# Refining a minibinder against a cupin domain

How can a small protein grip a surface where greasy side chains, acids and exposed backbone lie side by side? This site, on a cupin domain-containing protein from Alphaproteobacteria, mixes Y14, Y16, L47 and W108 with the acidic E15, E56, E58 and D91. A binder must cover hydrophobic surface while finding partners for the polar groups it buries.

Target sequence: MNLIRKFANEDLHYEYGLDGIRTFPWPGITPPFGGGYCIVRPGTDTLAHVNSPSDEDEMFIAIAGEAEVLLDGTSHRVKQGDIVMIPRGVDHFVRNDTAEPFHFYTIWWSGQDVAAYLAAEGQRAPVAA

Starting binder, 78 residues: FSSGDPIYELEIDDFKVQVVAYVKDGATKLSILAEDEDGDQYTLRVDDASGDPDNPDDVRDEVRDALRSADLENFRRR

Predicted structure:
Amino acid sequence: MNLIRKFANEDLHYEYGLDGIRTFPWPGITPPFGGGYCIVRPGTDTLAHVNSPSDEDEMFIAIAGEAEVLLDGTSHRVKQGDIVMIPRGVDHFVRNDTAEPFHFYTIWWSGQDVAAYLAAEGQRAPVAA
Amino acid sequence: FSSGDPIYELEIDDFKVQVVAYVKDGATKLSILAEDEDGDQYTLRVDDASGDPDNPDDVRDEVRDALRSADLENFRRR
Repeated sequence: MNLIRKFANEDLHYEYGLDGIRTFPWPGITPPFGGGYCIVRPGTDTLAHVNSPSDEDEMFIAIAGEAEVLLDGTSHRVKQGDIVMIPRGVDHFVRNDTAEPFHFYTIWWSGQDVAAYLAAEGQRAPVAA
Repeated sequence: FSSGDPIYELEIDDFKVQVVAYVKDGATKLSILAEDEDGDQYTLRVDDASGDPDNPDDVRDEVRDALRSADLENFRRR
């Protein structure tokens, strides 16, 4: 099992109007959430959306640079180190109005997936060898 | 990002398109990123799309209509 994955530009996949690398699936480790490292190109907007399923929350962690994050049409300036909490039902996108790439990590989770994961853990599955 | 809704990847006329379809406040919305043959990119929204957002043919028809009716210079992505 690999426990380290090195960042490489060739692993980036363009989706939602940003360059991203999804953390999961990870062999042998399946948490009840998704995650990805994201880069928003200078002068671009990401695709606006509301998460699906309808019980899915999301959190951005700003890594480098700065940008505007629009939450239900309201602009919030975000810079390195800042946290954006995006509750279910909130329309969101990133507008990078700067000349530099904006880097952030995102984590998203569905309430149903979290509940299912906890129920499975509560059944005390055997420790795998 | 979103666990449930796929990004539709479409070719419509001379555009390569990525689309997210979603429902908010009882209306189907589309967020559209289109790239023309010259590599110029455009971002558009449809705020009250017709059809079933889970039906790729309905989404394609709405995107086609949006691209053909828009004054695209107003939507150029920088």

All structures and binding effects here are computed, not measured. Each round mutates the best design so far, the incumbent, and is compared with it. Mutations always refer to the binder and come in pairs, so individual effects remain inferences.

## Round 1: Y22L/L33F

Binder Y22, on strand 2, packs against target A48, H49 and V50 and hydrogen-bonds to D91. Binder L33, on strand 3, touches target Y14 and L47.

Predicted affinity class for Y22L/L33F: severely compromised. The variant cannot be placed reliably on the target. Losing the tyrosine's ring and hydroxyl may be responsible, as may the added bulk at 33. The starting design stays.

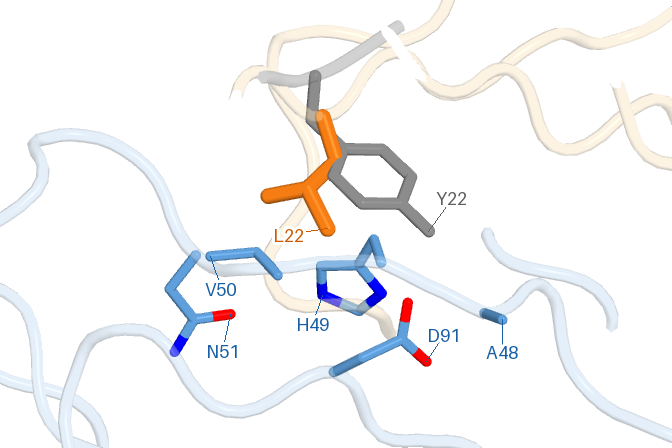
Y22L, overlaid on the earlier pose near target A48, H49, V50 and D91, with the old side chain gray, the new one orange and target residues blue. The close-ups each come from a single predicted structure, whose polar contacts are dashed; the discussion ignores those that don't recur across predictions.

## Round 2: F1E/L33V

Binder F1, in the N-terminal loop, nestles among target residues including Y16, L18, C38 and W108. L33 rests on target Y14 and L47.

When F1E/L33V is introduced, predicted binding holds steady, and the pair is dropped. Valine still reaches target L47, but glutamate finds no lasting partner. The contacts do not explain why losing so much packing costs so little.

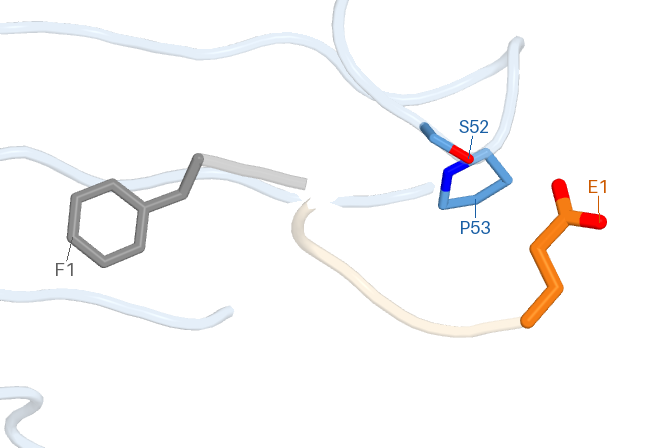
F1E near target S52 and P53, with the old binder overlaid on the new pose.

## Round 3: F1M/T43P

Binder F1 again starts in its pocket by target Y16 and W108, while T43, on strand 4, has no consistent contact.

Taken as a pair, F1M/T43P appears to favor binding in the model and becomes the incumbent. Methionine packs against target E15, Y16, R22, C38 and W108, keeping the backbone hydrogen bond to E58. Proline only grazes target D45. A flexible side chain may fit the pocket better, or proline may reshape its strand.

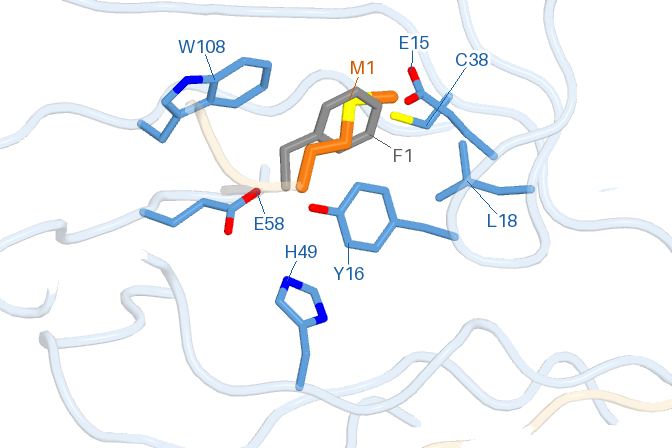
F1M among target E15, Y16, L18, C38, E58 and W108.

## Round 4: D5N/I7Q

Binder D5, in the N-terminal loop, now only brushes target Y16, H49, V50 and S52. I7, on strand 1, lies against target E15, Y16 and L47.

Predicted affinity class for D5N/I7Q: improved. Asparagine hydrogen-bonds to target Y16 and the backbone of V50 and S52, while glutamine bonds to E15 and still packs on Y16. Amides can donate hydrogen bonds, unlike the side chains they replace, which plausibly suits this acceptor-rich patch. Both carry forward.

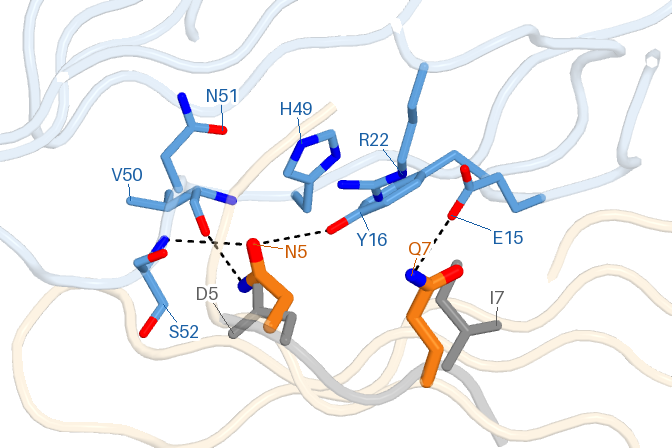
D5N and I7Q beside target E15, Y16, V50, N51 and S52.

## Round 5: S2V/Q7M

Binder S2 hydrogen-bonds to target E56 and the S52 backbone, and Q7 bonds to target E15.

With S2V/Q7M in the incumbent, predicted binding declines. Valine packs against target Y16 and N51, and methionine against E15 and Y16, but the side-chain hydrogen bonds vanish. Hydrophobic contact seems a poor substitute here, and the incumbent stays.

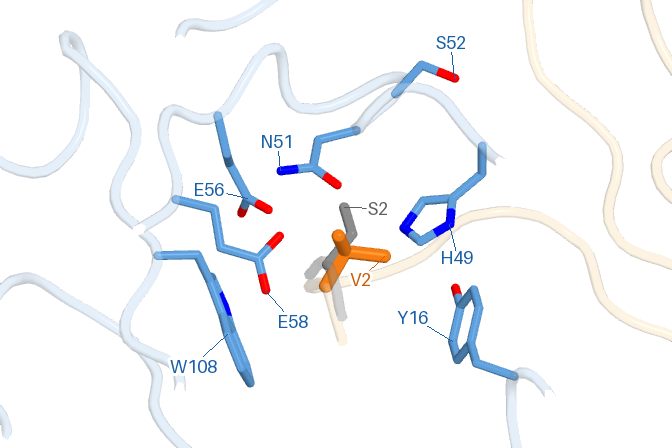
S2V near target Y16, N51, S52 and E56.

## Round 6: S31L/R45A

Binder S31, on strand 3, touches target L47 and hydrogen-bonds to the A48 backbone. R45, on strand 4, forms a salt bridge with target D91.

Together, S31L/R45A appears to strongly disfavor binding in the model and is discarded. No dependable pose emerges. Leucine may crowd a space sized for serine, while alanine removes a positive charge beside an acid.

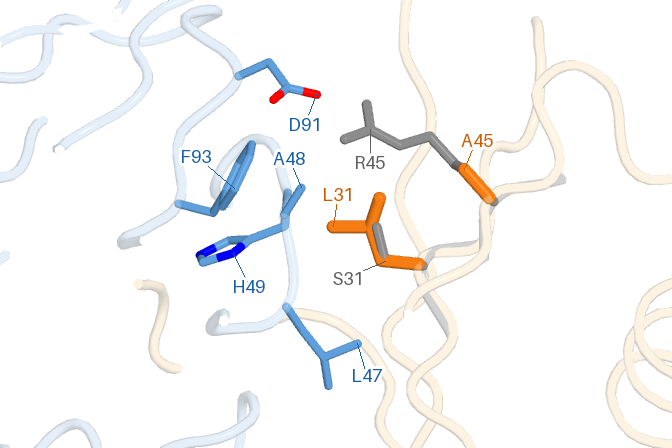
S31L and R45A, overlaid on the earlier pose near target L47, A48 and D91.

## Round 7: Q7E/S31A

Binder Q7 donates a hydrogen bond to target E15, and S31 bonds to the backbone of target A48.

Predicted affinity class for Q7E/S31A: severely compromised. Glutamate puts a negative charge next to target E15, and alanine packs on L47 and A48 without the hydrogen bond. Repulsion and the missing hydroxyl could both contribute. Neither mutation is kept.

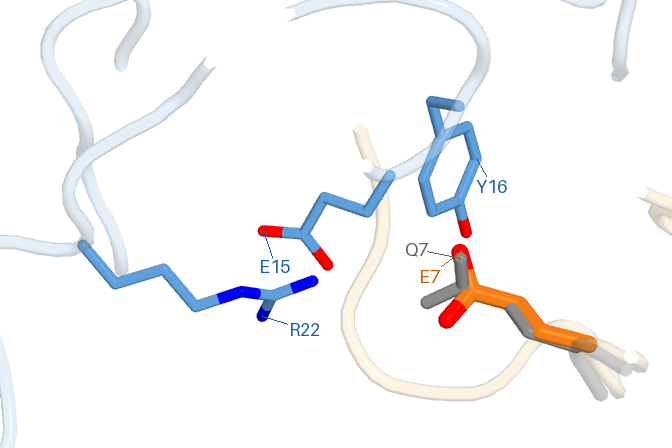
Q7E beside target E15, Y16 and R22.

## Round 8: N5D/Y22L

Binder N5 bonds to target Y16 and the V50 and S52 backbone. Y22 spans target A48 to V50 and reaches D91.

When N5D/Y22L enters the incumbent, predicted binding falls sharply, so it is rejected. Aspartate contacts only target S52, and leucine only V50. Binder K24 also loses its salt bridge to target D72, suggesting that the disruption spreads along strand 2.

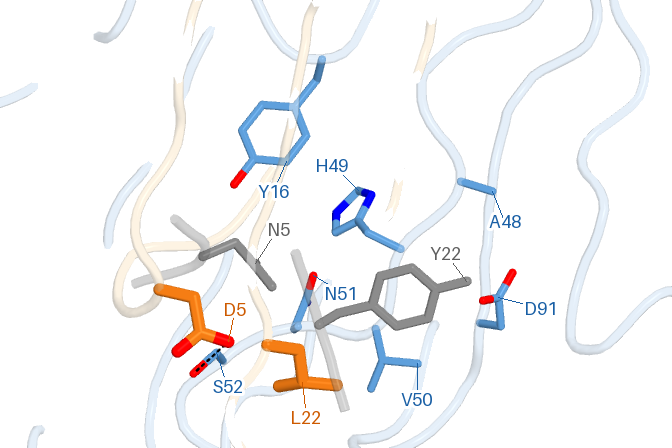
N5D and Y22L near target Y16, H49, V50, S52 and D91.

## Round 9: L33V/R45K

Binder L33 packs against target L47, and R45 pairs with target D91.

Taken together, L33V/R45K appears binding-neutral in the model, leaving the incumbent in place. Valine preserves the L47 contact, while lysine only skims D91. A tight salt bridge therefore seems dispensable, at least when the positive charge remains.

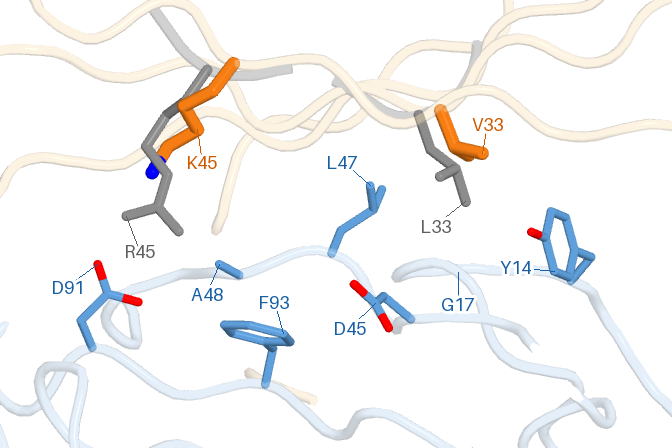
L33V and R45K near target L47, A48 and D91.

## Round 10: S2D/S3D

Binder S2 and S3 both hydrogen-bond to target E56.

Predicted affinity class for S2D/S3D: essentially unaltered. D2 bonds to target Y16 but sits close to the like-charged E56, while D3 forms a salt bridge with target R22. Gains and penalties may cancel. The serines stay.

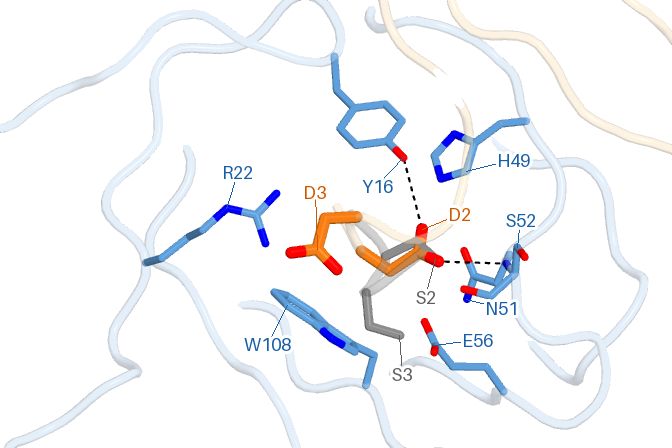
S2D and S3D among target Y16, R22, N51, S52 and E56.

## Round 11: Q7R/Y22R

Binder Q7 bonds to target E15, while Y22 covers target A48, H49 and V50 and bonds to D91.

When Q7R/Y22R is introduced, predicted binding declines, and the pair is set aside. R7 gains a salt bridge to target E15 but approaches the target's positive R22. The arginine at binder position 22 touches target V50 and S52, abandoning A48, H49 and D91. The new ion pair apparently cannot offset these costs.

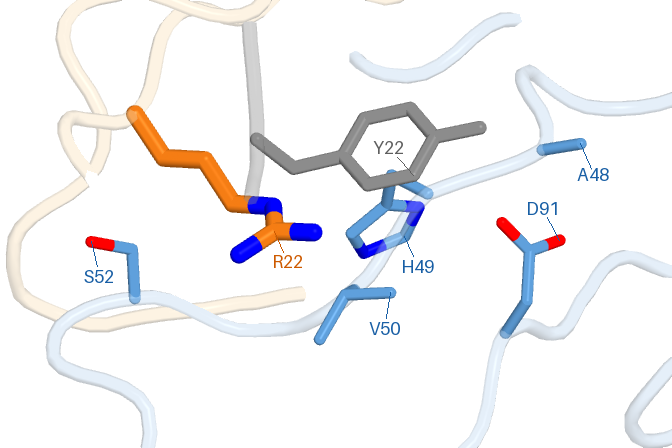
Y22R near target A48, H49, V50, S52 and D91.

## Round 12: N5D/E9K

Binder N5 hydrogen-bonds to target Y16, V50 and S52. E9, on strand 1, hardly reaches target Y14.

As a pair, N5D/E9K appears to strongly disfavor binding in the model and goes no further. Lysine bonds to the target Y14 backbone, but aspartate merely rests on S52. Both reversions to D5 have fared badly, which points toward the amide's importance without isolating it.

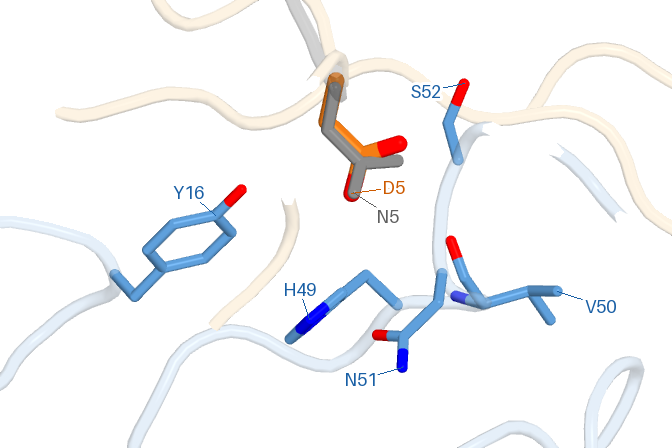
N5D beside target Y16, V50, N51 and S52.

## Round 13: E9D/Y22E

Binder E9 grazes target Y14, while Y22 lies across target A48 to V50 and bonds to D91.

Predicted affinity class for E9D/Y22E: compromised. D9 has no persistent contact, and E22 only brushes the target loop around V50 and S52. Binder K24 again loses target D72. A carboxylate probably replaces neither the ring's packing nor its hydroxyl, and the incumbent stands.

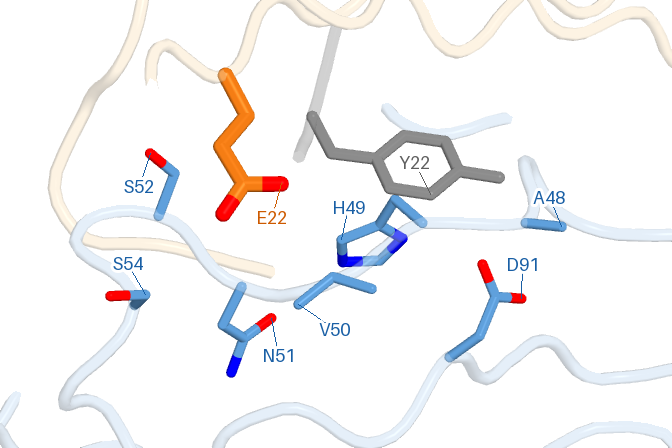
Y22E near target V50, N51, S52, S54 and D91.

## Round 14: G4D/Q18D

Binder G4 makes a backbone-to-backbone hydrogen bond with target S52. Q18, on strand 2, packs on target Y14 and bonds to the Y14 and G17 backbone.

When G4D/Q18D is introduced, predicted binding improves, giving a new incumbent. D4 keeps the backbone bond and adds packing on target S52, while D18 retains only the Y14 packing. Binder M1 gains contact with target L18 and C38. The N-terminal loop may sit better, though with hydrogen bonds also lost, the contacts offer no clear explanation.

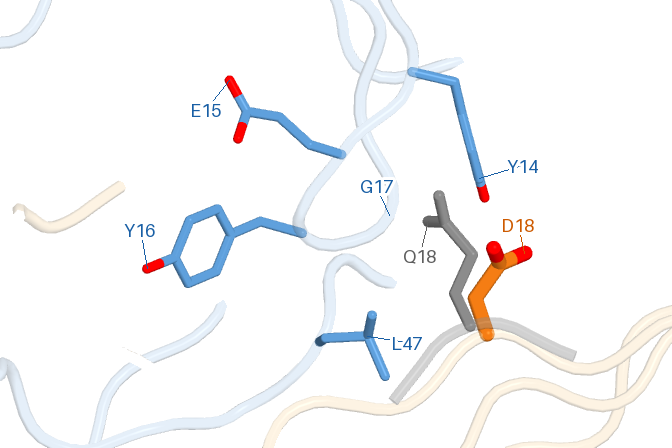
Q18D beside target Y14, E15, Y16 and G17.

## Round 15: M1H/L33Y

Binder M1 packs among target E15, Y16, L18, C38 and W108, and L33 touches target L47.

Taken together, M1H/L33Y appears to disfavor binding in the model and is not retained. Histidine bonds to target E15 but leaves C38, and tyrosine adds a bond to the target D45 backbone. Meanwhile binder S2 loses its bonds to target R22, S52 and E56, so the new rings may disturb the loop's seating.

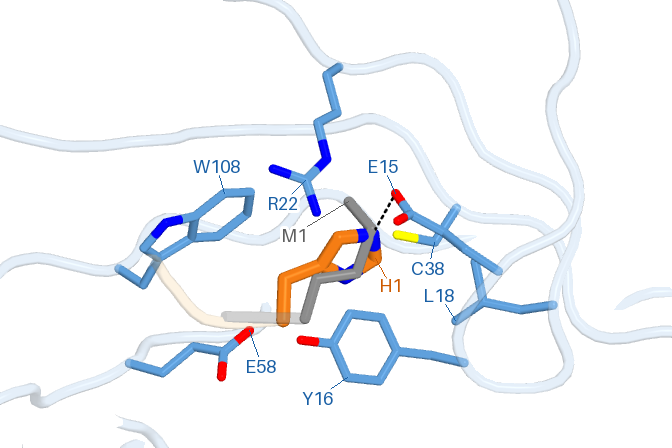
M1H among target E15, Y16, L18, C38 and W108.

## Round 16: E9Q/Y22W

Binder E9 lies at the fringe of target Y14, and Y22 combines packing on target A48 to V50 with its D91 hydrogen bond.

Predicted affinity class for E9Q/Y22W: severely compromised. Glutamine remains peripheral. Tryptophan packs on target H49 and V50 but misses A48 and D91, and binder K24 loses V50 and D72. Aromaticity alone seems insufficient, and the pair is dropped.

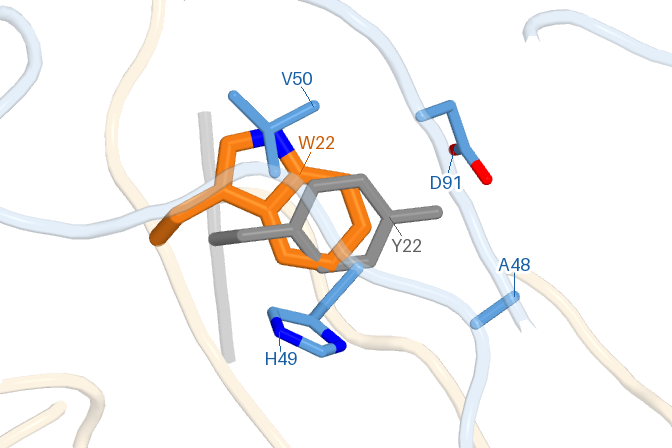
Y22W beside target A48, H49, V50 and D91.

## Round 17: E9V/L33I

Binder E9 makes only glancing contact with target Y14, and L33 packs on target L47.

With E9V/L33I introduced, predicted binding holds steady. Valine has no regular partner, and isoleucine maintains the L47 contact. Both positions seem tolerant of these aliphatic side chains, and the incumbent stays.

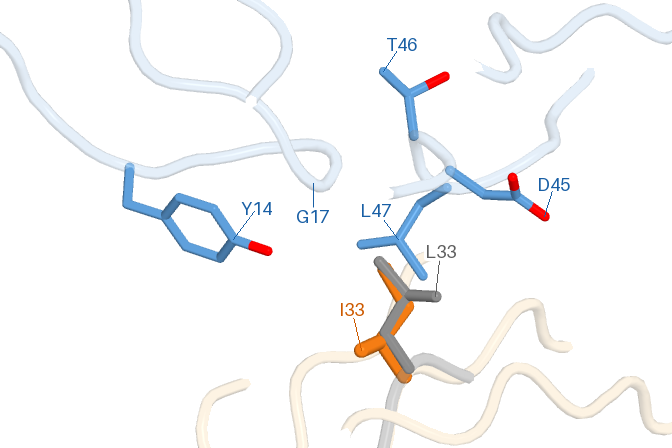
L33I near target Y14, D45, T46 and L47.

## What this target wants

The best design is the round 14 incumbent, carrying F1M/G4D/D5N/I7Q/Q18D/T43P. It is predicted to bind far better than the start, with a confidently modelled interface.

Final binder: MSSDNPQYELEIDDFKVDVVAYVKDGATKLSILAEDEDGDQYPLRVDDASGDPDNPDDVRDEVRDALRSADLENFRRR

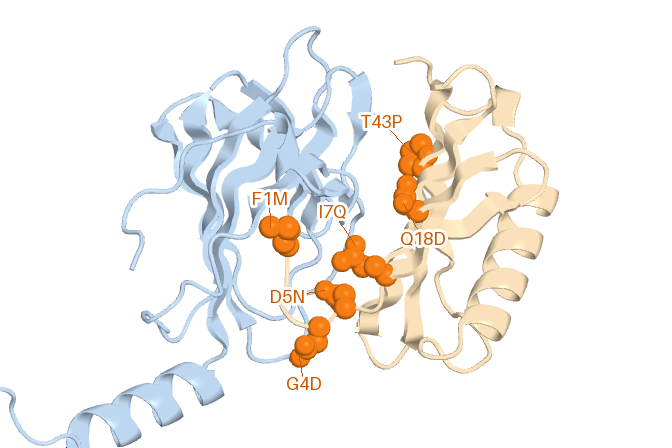
The final complex, with the target pale blue, the binder pale orange and side chains that differ from the start as orange spheres.

The predictions favor an N-terminal segment rich in hydrogen bonds: binder S2 and S3 facing target E56, N5 facing Y16 and the V50 backbone, and Q7 facing E15. Neutral amides look best at 5 and 7. Methionine at 1 suits the pocket by target W108, although that packing may not be essential. D4, D18 and P43 belong to favorable pairs, with their individual contributions unresolved.

On the binder's sheet, the predictions favor tyrosine at 22, covering target A48 to V50 and bonding to D91, with K24 nearby reaching D72. Every variant replacing that tyrosine fares worse. They also favor serine at 31, an aliphatic residue at 33 against target L47, and a positive side chain at 45 near D91.

The modelled results argue against acids at 5, 7 or 22, aromatics at 33, and trading the hydrogen bonds at 2, 7 and 31 for hydrophobic contact.